A minibinder against a bacterial TfoX N-terminal domain-containing protein

Our target was a bacterial TfoX N-terminal domain-containing protein, with this sequence: MAVSDAFRDYVVEQLAGLGAVTVRRMFGGAGLYHDGLFFGVLDDDEVFFRVDDATRPRYEARGARPFAPMANEAPMRGYYLVPAEVLEDRDALTAWAREAVEAARAARTVRRPGARRKRRR

The binder, 65 residues long, began as: QKKKKKKEEIKKREWPIVKELVEESGGDEEKYAEAYKELERRGNSDDAKVMLPMIFNEYLFEHLQ

The predicted pose of the binder on its target:
């Protein structure tokens, strides 16, 4: 249940292509933010990214597991392990991270049918 | 070491609180803001405030399929 400073710094460096990444500690792990939007989690020197229905199959095809922070709870299926081969490849990581940010943004702005749009801008 | 055990105890205590507030919000952004204020009013940890968006986003994922 801990993330080393070295791993945190490594992940931030690998995400340089995304830019505007901040990290906030959370019970020994950490949350990943892009421009204030939560899109990922660091825990036990692993990285988990927000997914949606379009992106989740890509994670599953590589055998990635969903994030499970609580032993007595079902895994959080909105977040999947970033495979090591993706984490080590800055270009791939940036592409997957942009998708995670978009999944998080879309969920926060337009996810409730109808009600969210009756107001306008 | 002792700080790690204390953080795990707080996580286990506060996880259900955050989850309940998220469930009560029904995924409404205005009620998300109220949930954040409620964590502050109760004096929950700063870590719980970071956990709130994580659990809220999971709720949205589960209910917007």
């Amino acid at each position: 249940m801990a993330v080393s400073d070295a791993f945190r710094d490594y992940v931030v460096e690998q995400l340089a292509g995304l830019g505007a990444v901040t990290v906030r500690r959370m019970f020994g792990g950490a949350g990943l933010y892009h421009d204030g939007l939560f899109f990922g989690v660091l825990d036990d020197d692993e990285v988990f990214f927000r997914v949606d229905d379009a992106t989740r199959p890509r994670y599953e095809a590589r055998g990635a597991r969903p994030f499970a922070p609580m032993a007595n709870e079902a895994p959080m299926r909105g977040y999947y392990l970033v495979p090591a081969e993706v984490l080590e490849d800055r270009d791939a990581l940036t592409a997957w991270a942009r998708e995670a940010v978009e999944a998080a943004r879309a969920a926060r702005t337009v996810r409730r049918p109808g009600a969210r749009r009756k107001r306008r801008r | 070491q002792k700080k790690k055990k204390k953080k795990e105890e707080i996580k286990k205590r506060e996880w259900p609180i955050v989850k309940e507030l998220v469930e009560e919000s029904g995924g409404d952004e205005e009620k998300y803001a109220e949930a954040y204020k409620e964590l502050e009013r109760r004096g929950n940890s700063d870590d719980a405030k970071v956990m709130l968006p994580m659990i809220f986003n999971e709720y949205l994922f589960e209910h917007l399929q």

Nothing here comes from binding measurements; every structure and outcome was predicted.

The site centred on a hydrophobic patch formed by the target's Met26, Phe38, Val41, Phe67, Met76 and Tyr79, with Phe27 and several arginines nearby. The binder's third helix lay across this patch, its first helix met the target's Phe27 and Met70, and its second reached the target's Arg108. Each variant was made from the best design so far, which I'll call the parent sequence.

We begin with Val50 to Thr and Phe56 to Tyr, in the binder's third helix. Val50 rested against the target's Arg24, Met26 and Tyr33, and Phe56 against its Arg108. If I had to sum up the prediction, it'd be far better, and both changes were kept. Thr50 gave up Tyr33 but hydrogen-bonded to the target's Arg25 backbone, while Tyr56 stayed on Arg108. Threonine adds a hydroxyl at about valine's size, which may have helped, though neither change was tested alone.

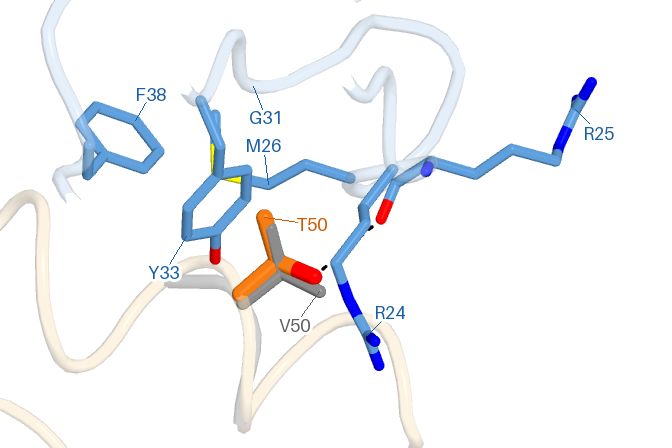
Val50 to Thr, with the old side chain gray, the new one orange, and target residues including Arg24, Arg25, Met26 and Tyr33 blue. These views use one predicted model apiece and draw its polar contacts as dashes; the text follows the consensus of the predictions, so the two can differ.

Next came Met54 to Trp with Asn57 to Gln, on the same helix. Met54 touched the whole central patch, and Asn57 hydrogen-bonded to the target's Phe38 and Arg50. Against the parent sequence, predicted binding was judged far worse. The variant could not be placed reliably on the target. Perhaps tryptophan was too bulky for the patch, although the longer glutamine may have contributed.

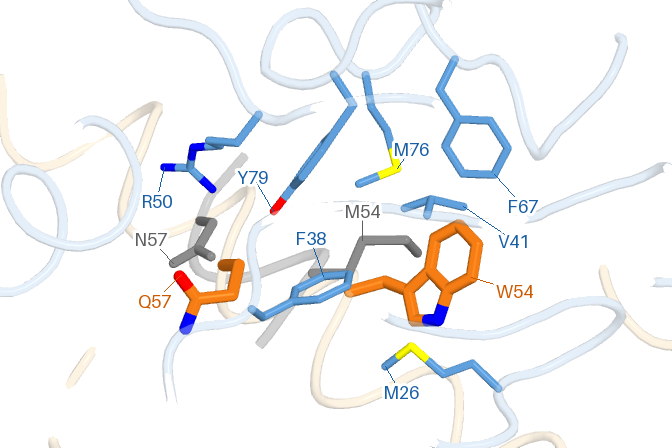
Met54 to Trp and Asn57 to Gln, with the target's Met26, Phe38, Arg50 and Tyr79.

Glu29 to Asp shortened a second-helix side chain that lay against the target's Arg108 and formed a salt bridge with it. What this did to modelled binding was weaken it. Asp29 only grazed the arginine. The charge was unchanged, so glutamate's extra reach probably mattered.

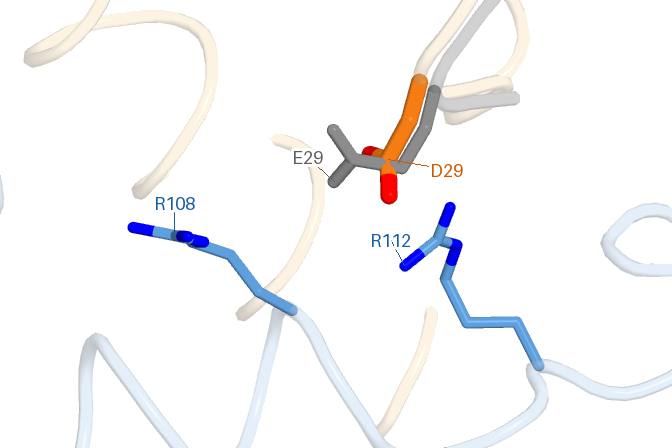
Glu29 to Asp, beside the target's Arg108 and Arg112.

Gly27 to Glu added a side chain at a binder loop position that had no lasting contact with the target. In a word, the prediction was worse. Glu27 met the target's Arg111, while the binder's Asn57 and Leu64 gained packing on the target's Arg50 and Ala107, respectively. Those gains don't explain the result; possibly the loop needed glycine's backbone freedom.

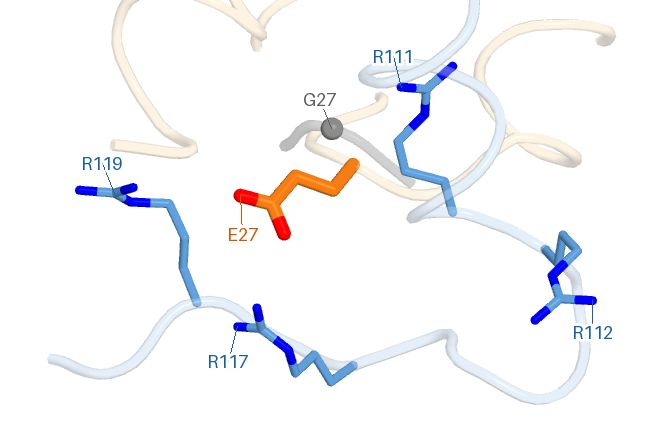
Gly27 to Glu, with the target's Arg111, Arg112, Arg117 and Arg119.

Another variant combined Glu14 to Asp with Met54 to Arg. Glu14, in the first helix, brushed the target's Phe27, while Met54 occupied the central patch. Its computed binding was judged far worse than the parent's, and no dependable bound arrangement emerged. Burying a charge among hydrophobic residues is costly, so I suspect the arginine, though its effect wasn't isolated.

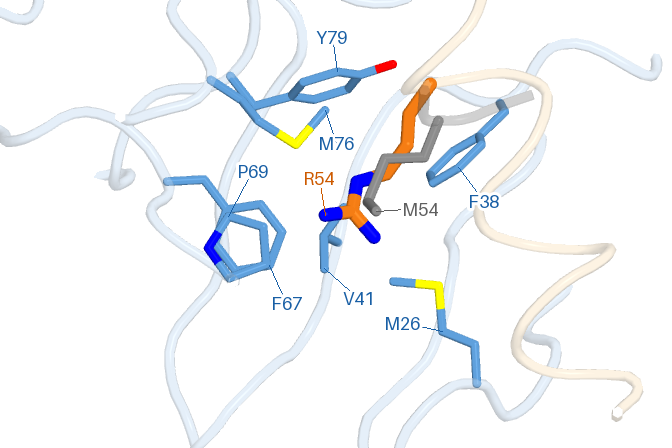
Met54 to Arg, among the target's Met26, Phe38, Val41, Phe67, Met76 and Tyr79.

Ile10 to Met altered a first-helix residue that leaned on the target's Phe27. Its effect on predicted binding was to strengthen it, and it joined the parent sequence. Met10 touched the same ring, and the binder's Glu8 gained a hydrogen bond to the target's Met1 backbone. A flexible, unbranched side chain may have let the helix settle more comfortably.

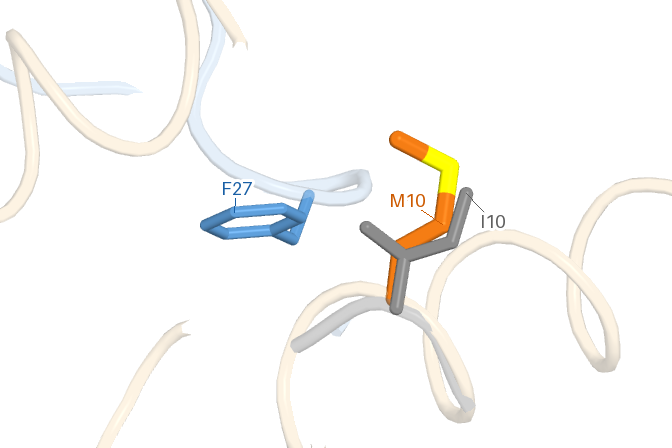
Ile10 to Met, beside the target's Phe27.

Then came Met51 to Leu, where the third helix pressed against the target's Met26 and Phe27. Summed up briefly, the prediction was far worse. Leu51 kept both partners. Elsewhere, the binder's Trp15 and Glu29 lost packing on the target's Met76 and Arg108, while its Thr50 and Phe61 gained contacts with the target's Tyr33 and Arg56. That suggests the binder shifted in this background, but the contacts give no clear cause.

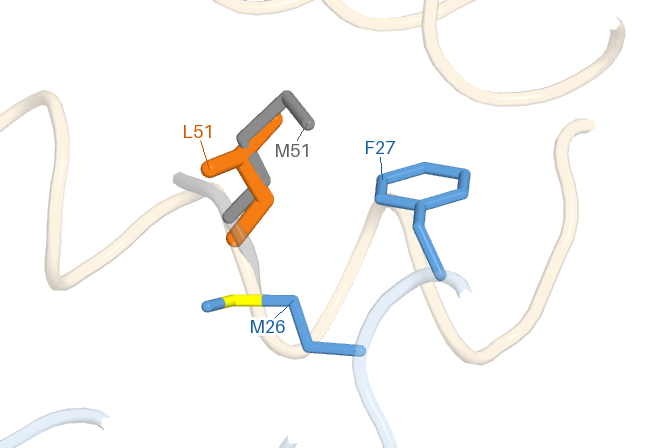
Met51 to Leu, with the target's Met26 and Phe27.

Thr50 to Gln replaced the residue that touched the target's Arg24 and Met26 and bonded to its Arg25 backbone. Set against the parent, modelled binding came out far worse. Gln50 hydrogen-bonded to the target's Tyr33 but let go of Arg25 and Met26. The binder also lost packing on the target's Arg108 and a bond to its Phe38 backbone. Glutamine was probably too long to stand in for threonine.

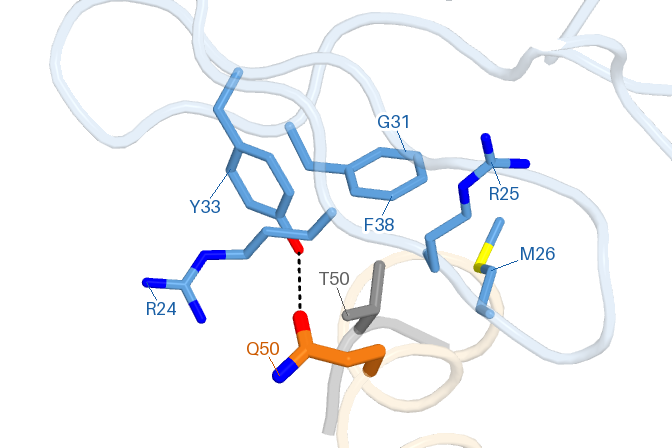
Thr50 to Gln, with the target's Arg24, Arg25, Met26 and Tyr33.

Tyr32 to Leu was then paired with Met51 to Leu. Tyr32, in the second helix, skimmed the target's Arg108, and Met51 lay on its Met26 and Phe27. What the pair did to expected binding was weaken it greatly. There was no trustworthy placement to inspect. Met51 to Leu had already fared badly in this parent, so the share owed to Leu32 was unclear.

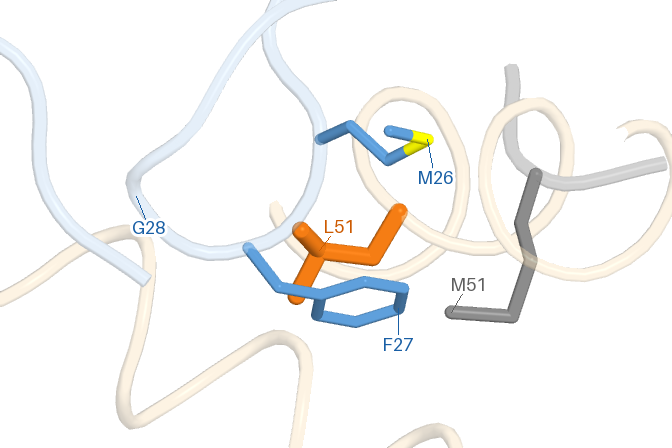
Met51 to Leu, with the variant overlaid on the earlier design's pose, near the target's Met26, Phe27 and Gly28.

Tyr32 to Leu also appeared with Asp46 to Glu. Tyr32 had only its glancing contact with the target's Arg108, and Asp46, in the third helix, had no regular partner. My word for this prediction would be worse. Leu32 made no consistent contact, and Glu46 just reached the target's Arg25. Such small differences explain little; the tyrosine may have supported the binder's own fold.

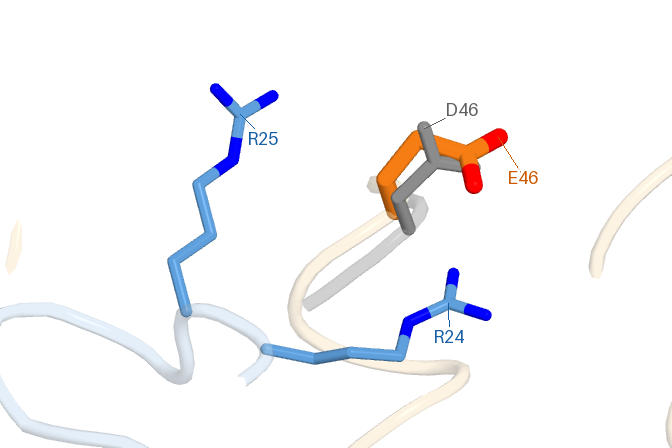
Asp46 to Glu, near the target's Arg24 and Arg25.

Lys7 to Glu reversed the charge of a first-helix residue lying against the target's Phe27. Compared with the parent, its predicted binding was judged about equivalent, and Lys7 stayed. Glu7 kept the ring contact and formed a salt bridge with the target's Arg25. That bridge may only have repaid the cost of taking both charges partly out of water.

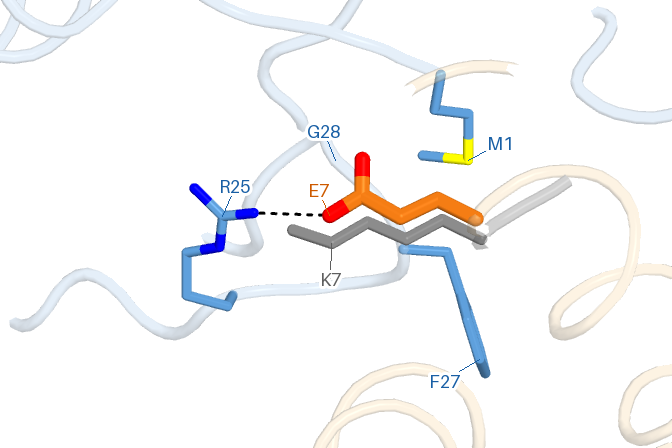
Lys7 to Glu, with the target's Met1, Arg25, Phe27 and Gly28.

Glu58 to Arg reversed a charge in the third helix. Glu58 lay on the target's Met76 and hydrogen-bonded to the backbone of its Arg77 and Gly78. The change weakened computed binding sharply. Arg58 kept Met76 and found a salt bridge with the target's Glu73, but the backbone bonds vanished. The binder's Glu29 also lost the target's Arg108, and its Met54 lost the target's Val41. Backbone NH groups need an acceptor, which arginine's side chain lacks, and that likely outweighed the new bridge.

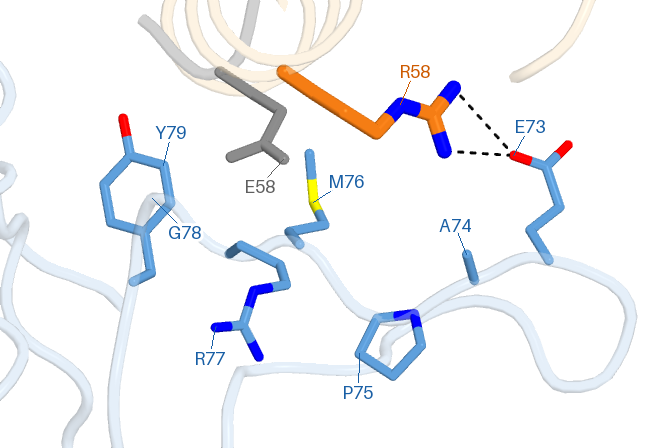
Glu58 to Arg, with the target's Glu73, Met76, Arg77 and Gly78.

Trp15 to Tyr came with Glu58 to Gln. Trp15, in the first helix, covered the target's Pro69, Met70 and Met76, while Glu58 held the backbone just described. In a word, the prediction was neutral, and neither change was kept. Tyr15 touched the target's Met70 and hydrogen-bonded to its Glu73; Gln58 retained Met76 and the bond to Gly78. Glutamine can still accept a hydrogen bond, which may matter more here than charge, although the two changes could have offset each other.

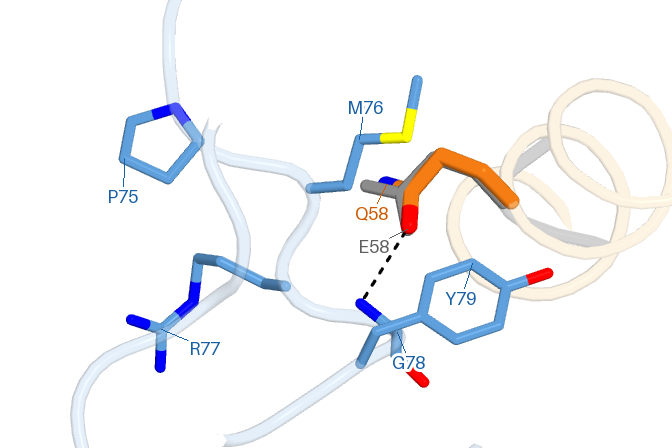
Glu58 to Gln, with the target's Met76, Arg77 and Gly78.

Met51 to Leu was next combined with Pro53 to Asp. Met51 sat against the target's Met26 and Phe27, and Pro53, within the third helix, against its Tyr33 and Phe38. Against the parent, modelled binding was judged better, and both changes were carried forward. Each position kept its partners, and Asp53 added a hydrogen bond to Tyr33. The binder's Leu60 gained packing on the target's Arg108, while Asn57 lost its bond to the target's Phe38. Since Leu51 alone had been harmful, Asp53 probably made the difference, through its new bond or by relieving a proline's strain on the helix.

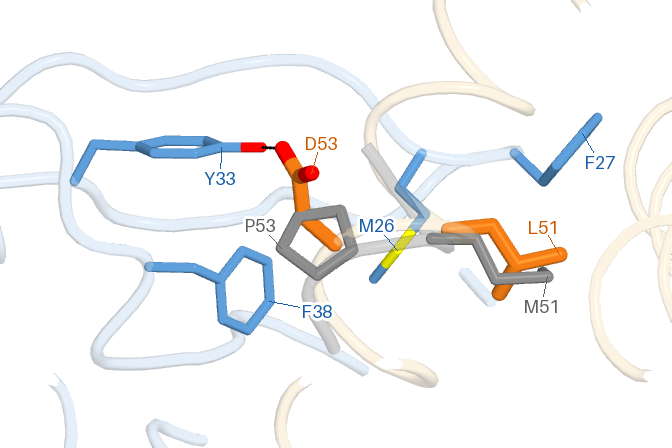
Pro53 to Asp and Met51 to Leu, with the target's Met26, Phe27, Tyr33 and Phe38.

From that parent came Asp53 to Leu with Gln65 to Met. Asp53 engaged the target's Tyr33 and Phe38, while Gln65, at the binder's tail, brushed the target's Arg111 and Lys118. What these changes did to predicted binding was weaken it severely, leaving no convincing model of the complex. Leucine's side chain cannot hydrogen-bond to tyrosine, a plausible cause, though Met65 can't be excluded.

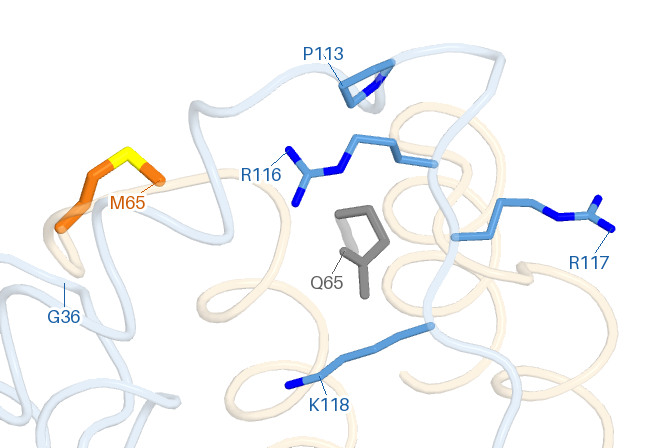
Gln65 to Met, with the variant overlaid on the earlier design's pose, near the target's Pro113, Arg116, Arg117 and Lys118.

Asp47 to Glu and Phe61 to Trp enlarged residues toward opposite ends of the third helix. Asp47 lay along the target's Arg25, Met26 and Phe27, with a salt bridge to Arg25 and a bond to the Phe27 backbone. Phe61 touched the target's Asp52, Arg77 and Gly78. I'd sum up the prediction as worse. Glu47 lost the salt bridge, Trp61 traded the target's Asp52 for Arg56, and the first helix lost contacts with the target's Met1 and Ala2. Either larger side chain could have disturbed the fit.

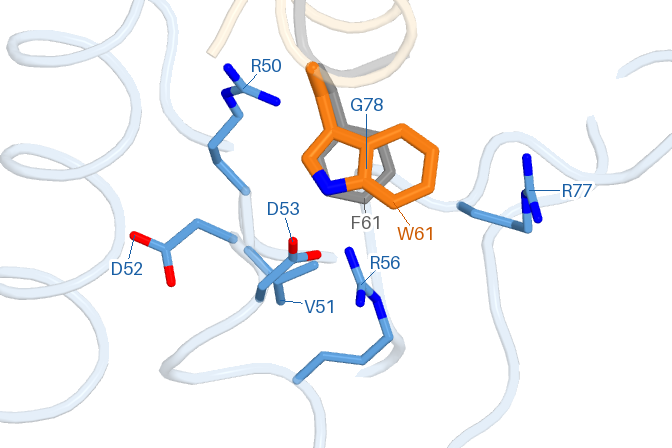
Phe61 to Trp, with the target's Asp52, Arg56, Arg77 and Gly78.

Lys7 to Glu returned in the updated parent, where the lysine still rested on the target's Phe27. Its expected binding was judged about the same, so the parent stood. This time Glu7 touched the target's Phe27 and Gly28 without a salt bridge. The charge at this position seemed to matter little.

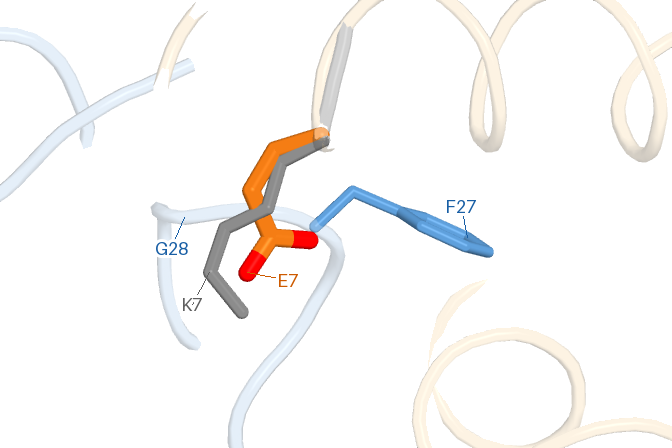
Lys7 to Glu, beside the target's Phe27 and Gly28.

Lys19 to His accompanied Met54 to Tyr. Lys19, in the first helix, scarcely reached the target's Glu73, while Met54 still filled the central patch. Together they weakened modelled binding greatly, and the binder's position became uncertain. As with tryptophan, a rigid ring may not have fitted where methionine could bend, though the histidine's part was unknown.

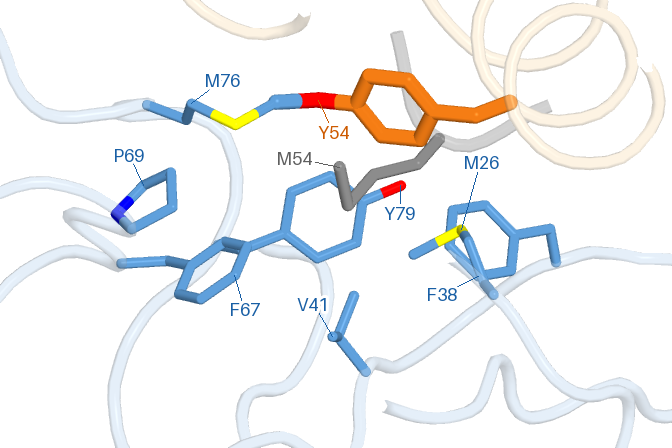
Met54 to Tyr, among the target's Met26, Phe38, Val41, Phe67, Met76 and Tyr79.

Ala48 to Glu was paired with Glu58 to Leu, both in the third helix. Ala48 lightly touched the target's Phe27, and Glu58 engaged its Met76, Arg77 and Gly78. Put briefly, the prediction was far worse. Glu48 settled against Phe27 and Leu58 against Met76, but the backbone bonds were gone, and the binder's Glu29 and Phe61 lost packing on the target's Arg108 and Arg77. This again pointed to a need for an acceptor at position 58, though Glu48 may have shared the blame.

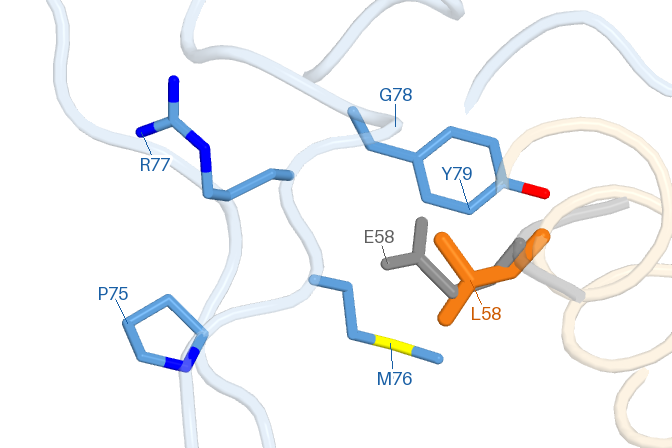
Glu58 to Leu, with the target's Met76, Arg77 and Gly78.

The best design overall carried Ile10 to Met, Val50 to Thr, Met51 to Leu, Pro53 to Asp and Phe56 to Tyr. Its interface was modelled with confidence, and its predicted binding was far better than the starting design's. Its sequence was: QKKKKKKEEMKKREWPIVKELVEESGGDEEKYAEAYKELERRGNSDDAKTLLDMIYNEYLFEHLQ

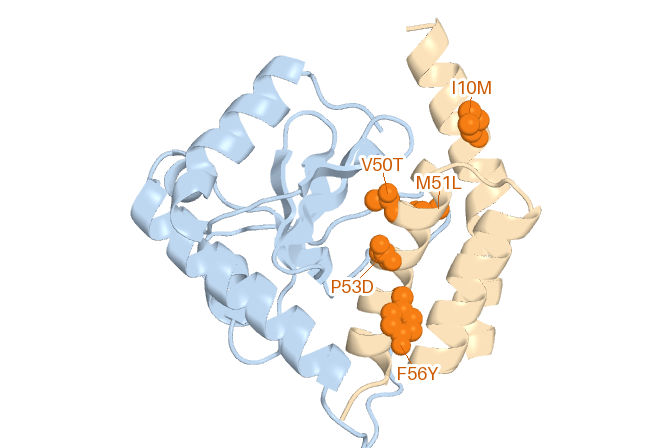
The whole final complex, with the target pale blue, the binder pale orange, and side chains that differ from the start as orange spheres.

So what did this target want from a binder? The predictions favored a helix that set a flexible, hydrophobic Met54 into the central patch and surrounded it with polar groups of suitable length. These were a small, hydroxyl-bearing Thr50 for the target's Arg25 backbone, Asp47 for that arginine's charge, Asp53 for the target's Tyr33, and an acceptor such as Glu58 for its Arg77 and Gly78 backbone. Farther out, they favored Met10 against the target's Phe27 and the full reach of Glu29 toward its Arg108, where the binder's Tyr56 also lay. Leu51 appeared in a favored variant only alongside Asp53.

The predictions went against variants with a large ring or a charge at binder position 54, a long glutamine at 50, no acceptor at 58, or glutamate in place of the loop's Gly27, although several of those lessons rest on paired changes. New salt bridges did not by themselves improve predicted binding, and keeping the central packing and the bonds from positions 50 and 58 to the target's backbone appeared to count for more.